Client: The target is a DRBM domain-containing protein from Bacteroidota: MKTENFTEELHDVQGIKIRVITYQIGNEHYCHVYNLDPGAVIARAGSSTKDLAKQRALQKAKQRLLSATGNH

The starting antibody Fv, numbered sequentially along each chain, is: VH: EVQLVESGGGLVQPKGSLKLSCAASGFTFSDYYMNWVRQAPGKGLEWVARISPKKHNSATYYADSVKDRFTISRDDSQSMLYLQMNNLKTEDTAMYYCVRLKLFRGIIERYGGLDYWGQGTLVTVSA VL: DIQMTQSTSSLSASLGDRVTISCRASQDIEDNVNWYQQKPDGTVKVLIYYADKLDSGVPSRFSGSGSGTDYSLTISNLEQEDIATYFCQQYFLQRTTFGGGTKLEIK

The two are predicted to dock like this:
């Protein structure tokens, strides 16, 4: 199986720049979120749809960024 | 050959100040994240601060234990890294290392590891 | 900050042994863990990147494993040159922390 439908977006979450990468293998969609400075993976998720995989990964990333930068 | 040479350590009283320097050579200094890491006598390693390369606007990050007292800076034209230490405390007594961060290159640039360490410069904070 | 706990501060083993050094993170860090060796003379080198990737030139008797919050470094066929203190390091977000270190001695 090969990677298809690769997308990349740049976001800013509370002053932290992140890279959001989505791709598809077969019927499964994946989203990886990276911190850009320096680059490190901060969340990963998979789902049957691109939008849900992305929603899940971004929600995880935002929660982890809030935990690391300030306890709310 | 990568070389990192720290200087500026010494004996200082509590609430005093000290500025550490690190002369870098053997690599394109402006392309690299640079760090200070310290080790108190008989203790483990403690990360102190990092400064990003120029392309990330030389952004700075600090450990909670030194935030608002220490300032990391760089001079890319002279390949120098600095650590300004203010309001020093006895718990700041340590060997201070200048340390380079390696990145993995590829589709995205990723955190590699602390790959080159200087010999260190000793800071002693004592009344 | 994310805390990294090495519950064993000192470990004694024999030449040829297999030893495992553990490291626990205070939260899931998505394999953003390196391992470092500090020799008795104070020199530090990286052994393992990203939980399980061996650095070039590091002997294959070193290996890393783990996920989530629990990570370990394994040294197989222990040699005299492996006398050192071993540190884990997390770099999950913008700030990094080291574990407290595990000092390895050969009996």
């Amino acid at each position: 199986m090969k990677t298809e439908n690769f997308t990349e977006e740049l976001h800013d979450v509370q002053g932290i720049k992140i890279r959001v990468i989505t791709y598809q293998i077969g019927n499964e969609h994946y989203c990886h979120v990276y911190n850009l400075d320096p680059g490190a993976v901060i969340a990963r998720a998979g789902s049957s749809t691109k939008d849900l995989a992305k929603q899940r990964a971004l929600q995880k990333a935002k929660q982890r960024l809030l935990s690391a930068t300030g306890n709310h | 050959e990568v070389q990192l040479v720290e200087s500026g350590g010494g004996l200082v009283q509590p609430k005093g100040s000290l500025k550490l320097s690190c002369a870098a050579s053997g690599f394109t200094f402006s392309d690299y994240y640079m760090n200070w890491v310290r080790q108190a006598p008989g203790k483990g390693l403690e990360w102190v601060a990092r400064i990003s390369p120029k392309k990330h606007n030389s952004a700075t990050y600090y450990a909670d234990s030194v935030k608002d007292r220490f300032t990391i800076s760089r001079d890319d034209s002279q390949s120098m890294l600095y650590l300004q230490m203010n309001n020093l405390k006895t718990e700041d007594t340590a060997m201070y290392y200048c340390v380079r961060l390696k990145l993995f290159r590829g589709i995205i640039e990723r955190y590699g590891g602390l790959d080159y360490w200087g010999q260190g410069t000793l800071v002693t904070v004592s009344a | 900050d994310i805390q990294m706990t090495q519950s064993t501060s000192s470990l004694s083993a024999s030449l040829g042994d297999r030893v495992t050094i553990s490291c626990r993170a205070s939260q899931d860090i998505e394999d953003n863990v390196n391992w470092y060796q500090q020799k008795p003379d104070g020199t530090v080198k990286v052994l393992i990147y990203y939980a399980d990737k061996l650095d070039s030139g590091v002997p294959s008797r070193f290996s890393g494993s783990g996920s989530g919050t629990d990570y370990s470094l394994t040294i197989s066929n222990l040699e005299q040159e492996d006398i050192a203190t071993y540190f884990c390091q997390q770099y999950f977000l913008q700030r990094t922390t080291f574990g407290g270190g595990t000092k390895l001695e050969i009996k």

Consultant: All structures and binding outcomes here are computed predictions, not measurements.

Client: What does heavy-chain His56Asp + Glu109Asn do?

Consultant: It is predicted to weaken binding, so the start remains our reference, the best design so far. Heavy-chain His56 rests against target Asp37, whereas Asp56 loses that contact, plausibly through charge repulsion. Heavy-chain position 109 only grazes the target before and after.

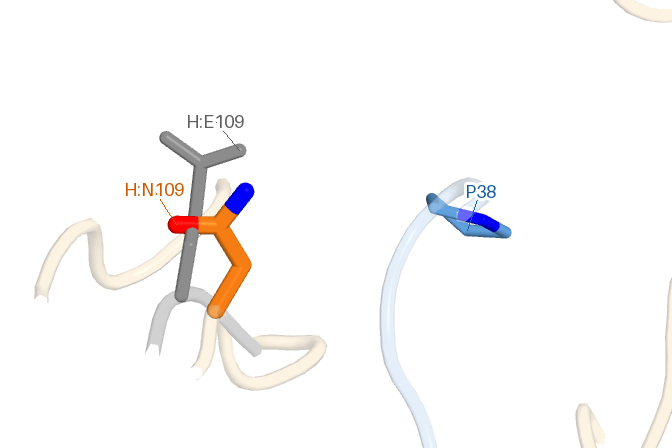
Heavy-chain Glu109Asn near target Pro38, with the old side chain gray, the new one orange and target residues blue. Throughout, dashed lines are the polar contacts of just the one model drawn; only those that persist from model to model count as bonds in the text.

Client: And heavy-chain Ser52Asn + light-chain Gln27Ser?

Consultant: This mutant is predicted to be tolerated, without gain, and the reference stays. Heavy-chain Asn52, also small and polar, keeps serine's hydrogen bond to target Asp37. The light-chain edit removes only a marginal contact with target Ser67.

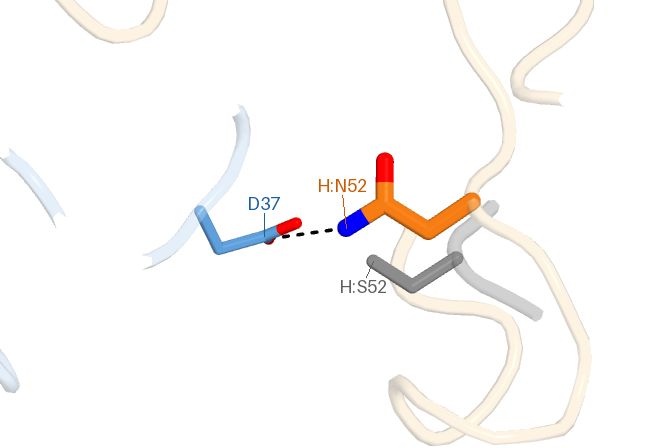
Heavy-chain Ser52Asn beside target Asp37.

Client: What about heavy-chain Glu109Leu + light-chain Phe92Leu?

Consultant: Predicted affinity is higher, making this the reference. Light-chain Leu92 keeps phenylalanine's packing against target Ile42 but not Arg64, and heavy-chain Leu109 loses a faint contact with target Gly39. Elsewhere, hydrogen bonds appear from the heavy-chain Ile107 backbone to target Arg19 and from light-chain Gln94 to the target Asp37 backbone. The benefit may be indirect, and neither edit can be credited alone.

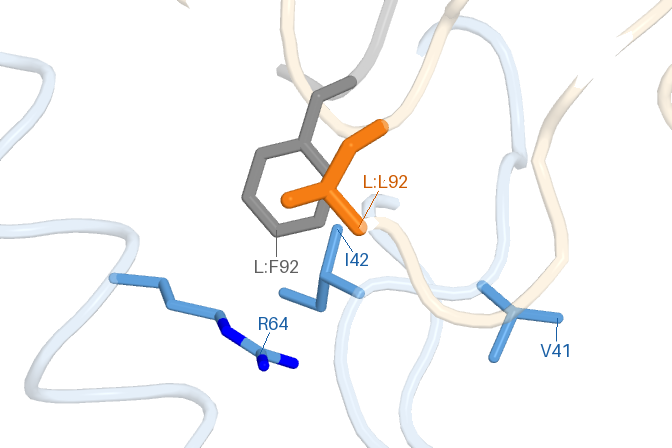
Light-chain Phe92Leu with target Val41, Ile42 and Arg64.

Client: How does light-chain Asn32Phe + Leu92Tyr fare?

Consultant: It is predicted to be severely damaging, and the modelled complex is too uncertain to read new contacts from. In the reference, light-chain Asn32 hydrogen-bonds to the target Val41 backbone and light-chain Leu92 lies against target Ile42. Phenylalanine's side chain cannot make that bond, and the rings may crowd this strand.

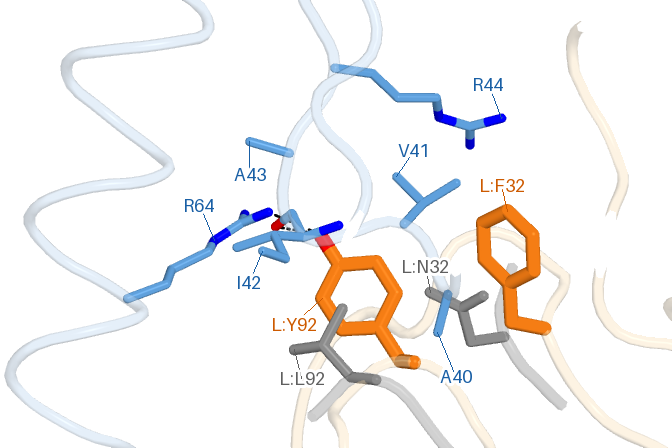
Light-chain Asn32Phe + Leu92Tyr with target Ala40 through Arg44, and Arg64.

Client: What happens with light-chain Leu92Asp + Leu93Ile?

Consultant: Predicted affinity is lower. Light-chain Asp92 forms a salt bridge with target Arg64, and light-chain Ile93 reaches target Asn35, Arg64 and Ala68. However, both positions leave target Ile42, and light-chain Glu30 loses contacts too. The new charge pair apparently cannot repay the lost hydrophobic packing.

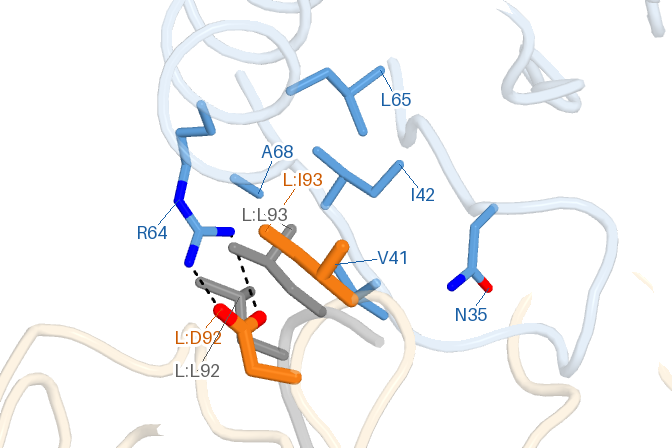
Light-chain Leu92Asp + Leu93Ile among target Asn35, Ile42, Arg64 and Ala68.

Client: And light-chain Tyr50Asp + Leu93Glu?

Consultant: This is predicted to diminish binding sharply. Light-chain Tyr50's hydrogen bond to target Arg44 and light-chain Leu93's packing against target Ile42 both disappear, and neither acid finds a stable partner. A carboxylate probably suits the nonpolar surface around that isoleucine poorly.

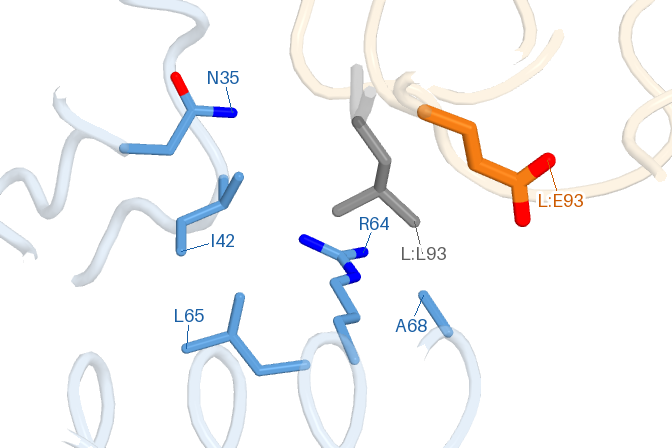
Light-chain Leu93Glu with target Asn35, Ile42, Arg64, Leu65 and Ala68.

Client: What comes of heavy-chain His56Phe + light-chain Gln94Trp?

Consultant: Predicted affinity is about unchanged, so neither edit is kept. Heavy-chain Phe56 touches target Leu36 as well as histidine's partner, Asp37. Light-chain Trp94 trades a hydrogen bond to the target Asp37 backbone for packing against target Ile16, Leu65 and Ala68. Gains and losses may cancel.

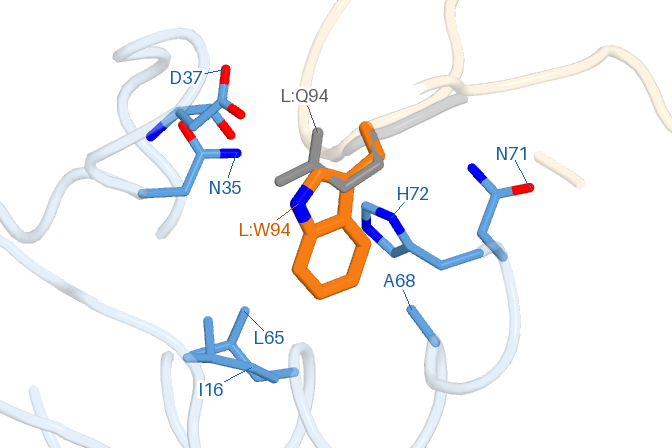
Light-chain Gln94Trp with target Ile16, Asp37, Leu65 and Ala68.

Client: What about heavy-chain His56Phe + Gly106Ser?

Consultant: That pair is predicted to improve binding and becomes the reference. Heavy-chain Phe56 again extends the contact from target Asp37 to Leu36, a good match for a nonpolar ring, and light-chain Asn32 gains packing against target Val41. Heavy-chain position 106 has no lasting contact either way, but serine could restrain its loop, so either edit may contribute.

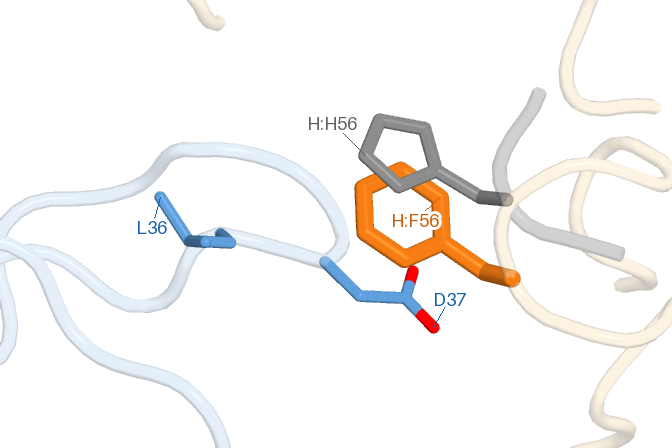
Heavy-chain His56Phe beside target Leu36 and Asp37.

Client: How does heavy-chain Phe56Ile + Ile107Gln compare?

Consultant: It is predicted to impair binding. Heavy-chain Ile56 loses target Leu36 and only brushes Asp37, suggesting that the ring's reach matters. Heavy-chain Gln107 has a backbone hydrogen bond to target Arg19 in place of isoleucine's packing, and light-chain packing against target Val41 also recedes.

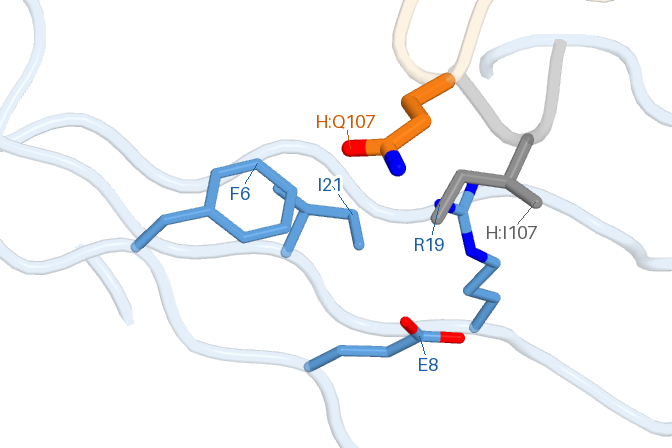
Heavy-chain Ile107Gln with target Phe6, Glu8, Arg19 and Ile21.

Client: And heavy-chain Ser52Tyr + Phe56Ile?

Consultant: Predicted affinity is far lower. Heavy-chain Tyr52 presses against target Asp37 and bonds to its backbone, whereas serine bonds to its side chain. Heavy-chain Ile56 misses target Leu36, and heavy-chain Arg50 comes off target Pro38. Tyrosine's bulk may disturb how this target loop sits.

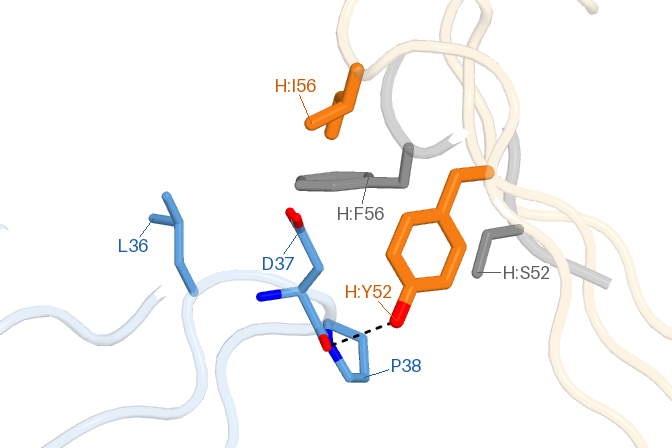
Heavy-chain Ser52Tyr + Phe56Ile around target Leu36, Asp37 and Pro38.

Client: What does heavy-chain Ser52His + light-chain Gln94Asn give?

Consultant: This mutant is predicted to be damaging. Heavy-chain His52 retains the hydrogen bond to target Asp37, but heavy-chain Arg50 and Phe56 lose target Pro38 and Leu36 respectively, again suggesting crowding. Light-chain Asn94, shorter than glutamine, loses the bond to the target Asp37 backbone.

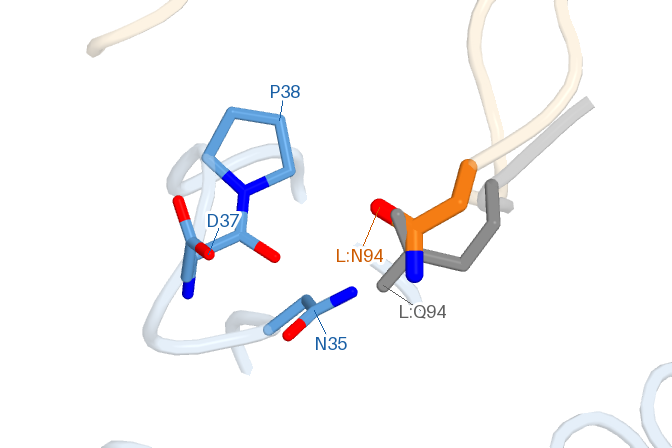
Light-chain Gln94Asn near target Asn35, Asp37 and Pro38.

Client: How about heavy-chain Tyr33Arg + light-chain Asn32Val?

Consultant: The pair is predicted to weaken binding. Heavy-chain Arg33 replaces tyrosine's hydrogen bond to target Asp37 with a salt bridge, but heavy-chain Tyr111 leaves target Pro38. Light-chain Val32 still touches target Val41 but cannot bond to its backbone as asparagine does. Those losses may outweigh the added attraction.

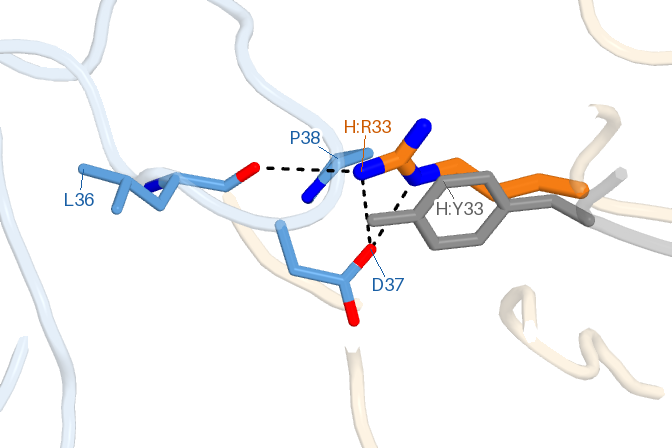
Heavy-chain Tyr33Arg with target Leu36, Asp37 and Pro38.

Client: And heavy-chain Ile107Pro + light-chain Gln94Asn?

Consultant: Here predicted affinity is lower. Heavy-chain Pro107 exchanges packing against target Arg19 for a backbone hydrogen bond, while light-chain Asn94 again falls short of bonding to the target Asp37 backbone. Either change could be responsible.

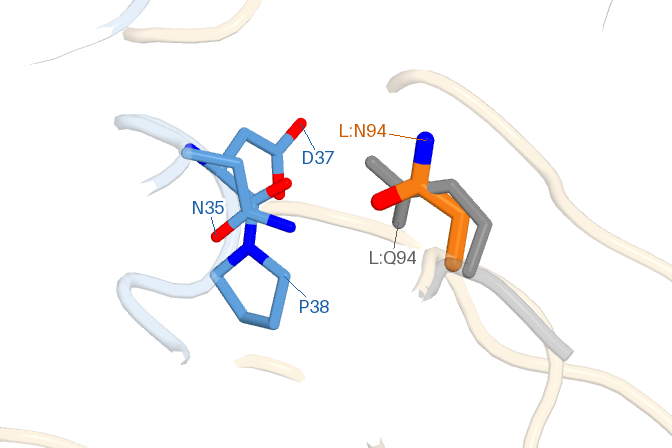
Light-chain Gln94Asn alongside target Asn35, Asp37 and Pro38.

Client: What follows from heavy-chain Phe56Tyr + Ile107Glu?

Consultant: It is predicted to diminish binding. Heavy-chain Tyr56 preserves the ring's contacts with target Leu36 and Asp37. Heavy-chain Glu107 swaps packing against target Arg19 for a backbone bond and brings its charge near target Glu8. Repulsion is a plausible cause, though this mutant does not isolate it.

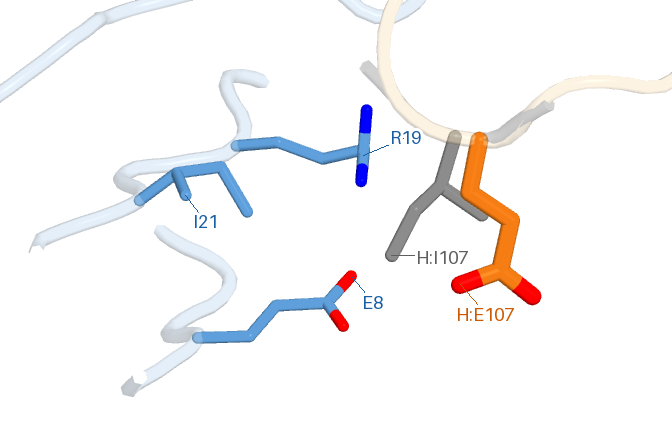
Heavy-chain Ile107Glu with target Glu8, Arg19 and Ile21.

Client: What about heavy-chain Arg110Tyr + light-chain Gln94Asn?

Consultant: These edits are predicted to impair binding. Heavy-chain Tyr110 keeps arginine's contact with target Gly39 and adds target Tyr34, while light-chain Asn94 bonds to target Asn35 instead of the Asp37 backbone. Light-chain Gln94Asn is suspect because it recurs in poorer mutants, although always with another edit.

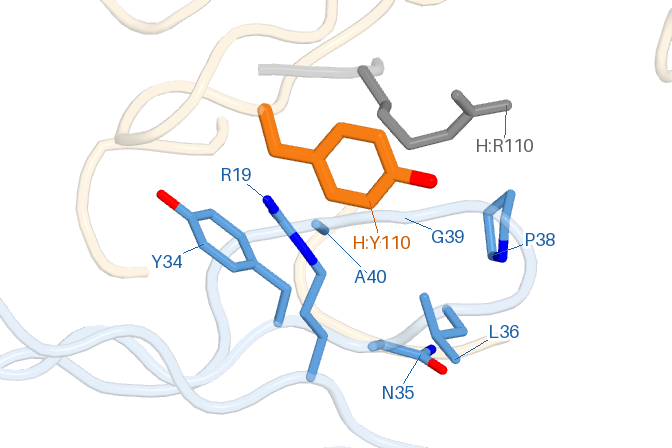
Heavy-chain Arg110Tyr with target Arg19, Tyr34 and Gly39.

Client: How does heavy-chain Ser52Ala + Ile107Val turn out?

Consultant: It is predicted to be highly damaging. Heavy-chain Ala52 lacks the hydroxyl that bonds to target Asp37, and heavy-chain Phe56 loses that residue too. Heavy-chain Val107 shifts its packing from target Arg19 to Phe6 and Ile21, with a backbone bond to that arginine. The size of the drop suggests that holding the target aspartate matters, though both edits may contribute.

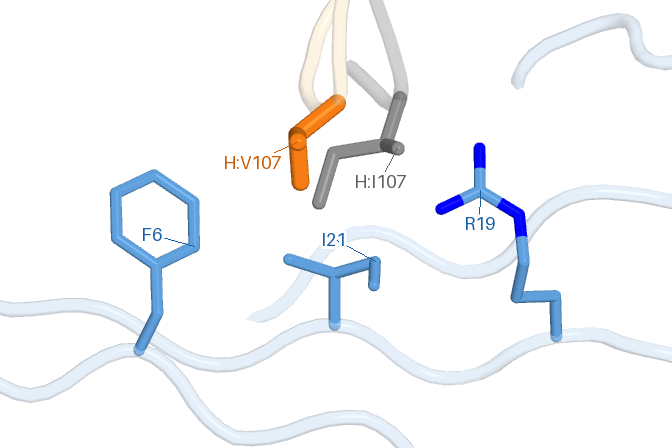
Heavy-chain Ile107Val with target Phe6, Arg19 and Ile21, the old binder superimposed on the new pose.

Client: And heavy-chain Tyr33Ser + light-chain Leu93Val?

Consultant: This mutant is predicted to strengthen binding and becomes the reference. Heavy-chain Ser33 gives up tyrosine's packing but still hydrogen-bonds to target Asp37. Light-chain Val93 retains target Ile42 and Arg64, adds Leu65 and Ala68 on the target helix, and bonds through its backbone to target Asn35. Light-chain Gln94 also gains target Ile16 and Asn35. The smaller side chains may together let the surfaces settle closer.

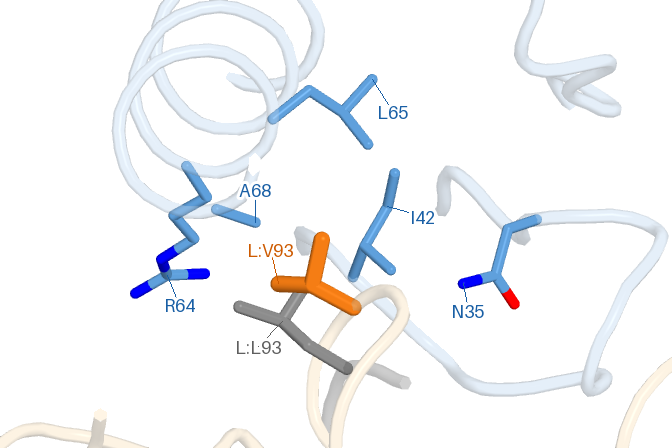
Light-chain Leu93Val among target Asn35, Ile42, Arg64, Leu65 and Ala68.

Client: What does light-chain Asp31Ala + Arg95Leu do?

Consultant: Predicted affinity is lower. Light-chain Ala31 cannot keep aspartate's salt bridge with target Arg44. That seems the likelier cost, since light-chain position 95 only skims the target near Ala68 with either side chain.

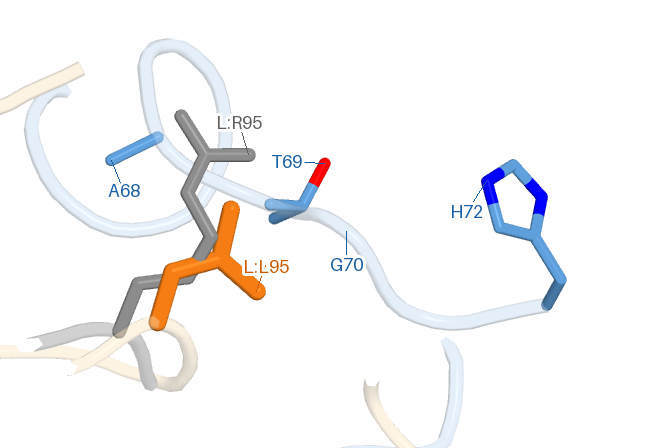
Light-chain Arg95Leu near target Ala68, Thr69, Gly70 and His72.

Client: Which design is best overall?

Consultant: The one carrying heavy-chain Tyr33Ser + His56Phe + Gly106Ser + Glu109Leu and light-chain Phe92Leu + Leu93Val. Its predicted affinity is far higher than the start's, and its interface is modelled with confidence.

Its sequence is: VH: EVQLVESGGGLVQPKGSLKLSCAASGFTFSDYSMNWVRQAPGKGLEWVARISPKKFNSATYYADSVKDRFTISRDDSQSMLYLQMNNLKTEDTAMYYCVRLKLFRSIILRYGGLDYWGQGTLVTVSA VL: DIQMTQSTSSLSASLGDRVTISCRASQDIEDNVNWYQQKPDGTVKVLIYYADKLDSGVPSRFSGSGSGTDYSLTISNLEQEDIATYFCQQYLVQRTTFGGGTKLEIK

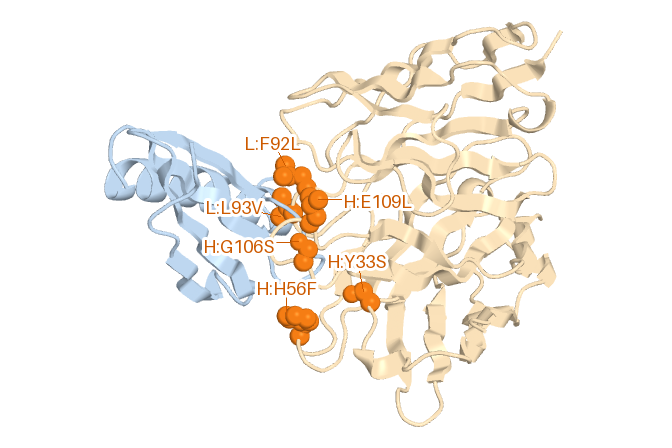
The whole final complex, with the target pale blue, the binder pale orange and side chains that differ from the start as orange spheres.

Client: So what does this target want from a binder?

Consultant: The edits come in pairs, so preferences at single positions are inferences. Around target Leu36 to Gly39, the predictions favor small hydrogen-bonding side chains at heavy-chain 33 and 52 and an aromatic ring at heavy-chain 56, supported by heavy-chain Arg50 and Tyr111 and the reach of light-chain Gln94. Heavy-chain Ile107 and Ile108 supply nonpolar cover for target Ile21 and Tyr34.

On the light chain, they favor aliphatic Leu92 and Val93 against target Ile42, with the valine also meeting the helix, and Asn32 bonding to the target Val41 backbone. Acidic light-chain Glu30 and Asp31, helped by Tyr50, complement the target's basic patch of Arg44, Lys60 and Arg64.

They disfavor a ring or alanine at heavy-chain 52, aspartate or isoleucine at heavy-chain 56, and an acid near target Glu8. On the light chain, they argue against acids at 50, 92 or 93, nonpolar replacements at 31 or 32, and shortening Gln94. A new salt bridge is no assurance of higher predicted affinity when packing or backbone hydrogen bonds are lost alongside it.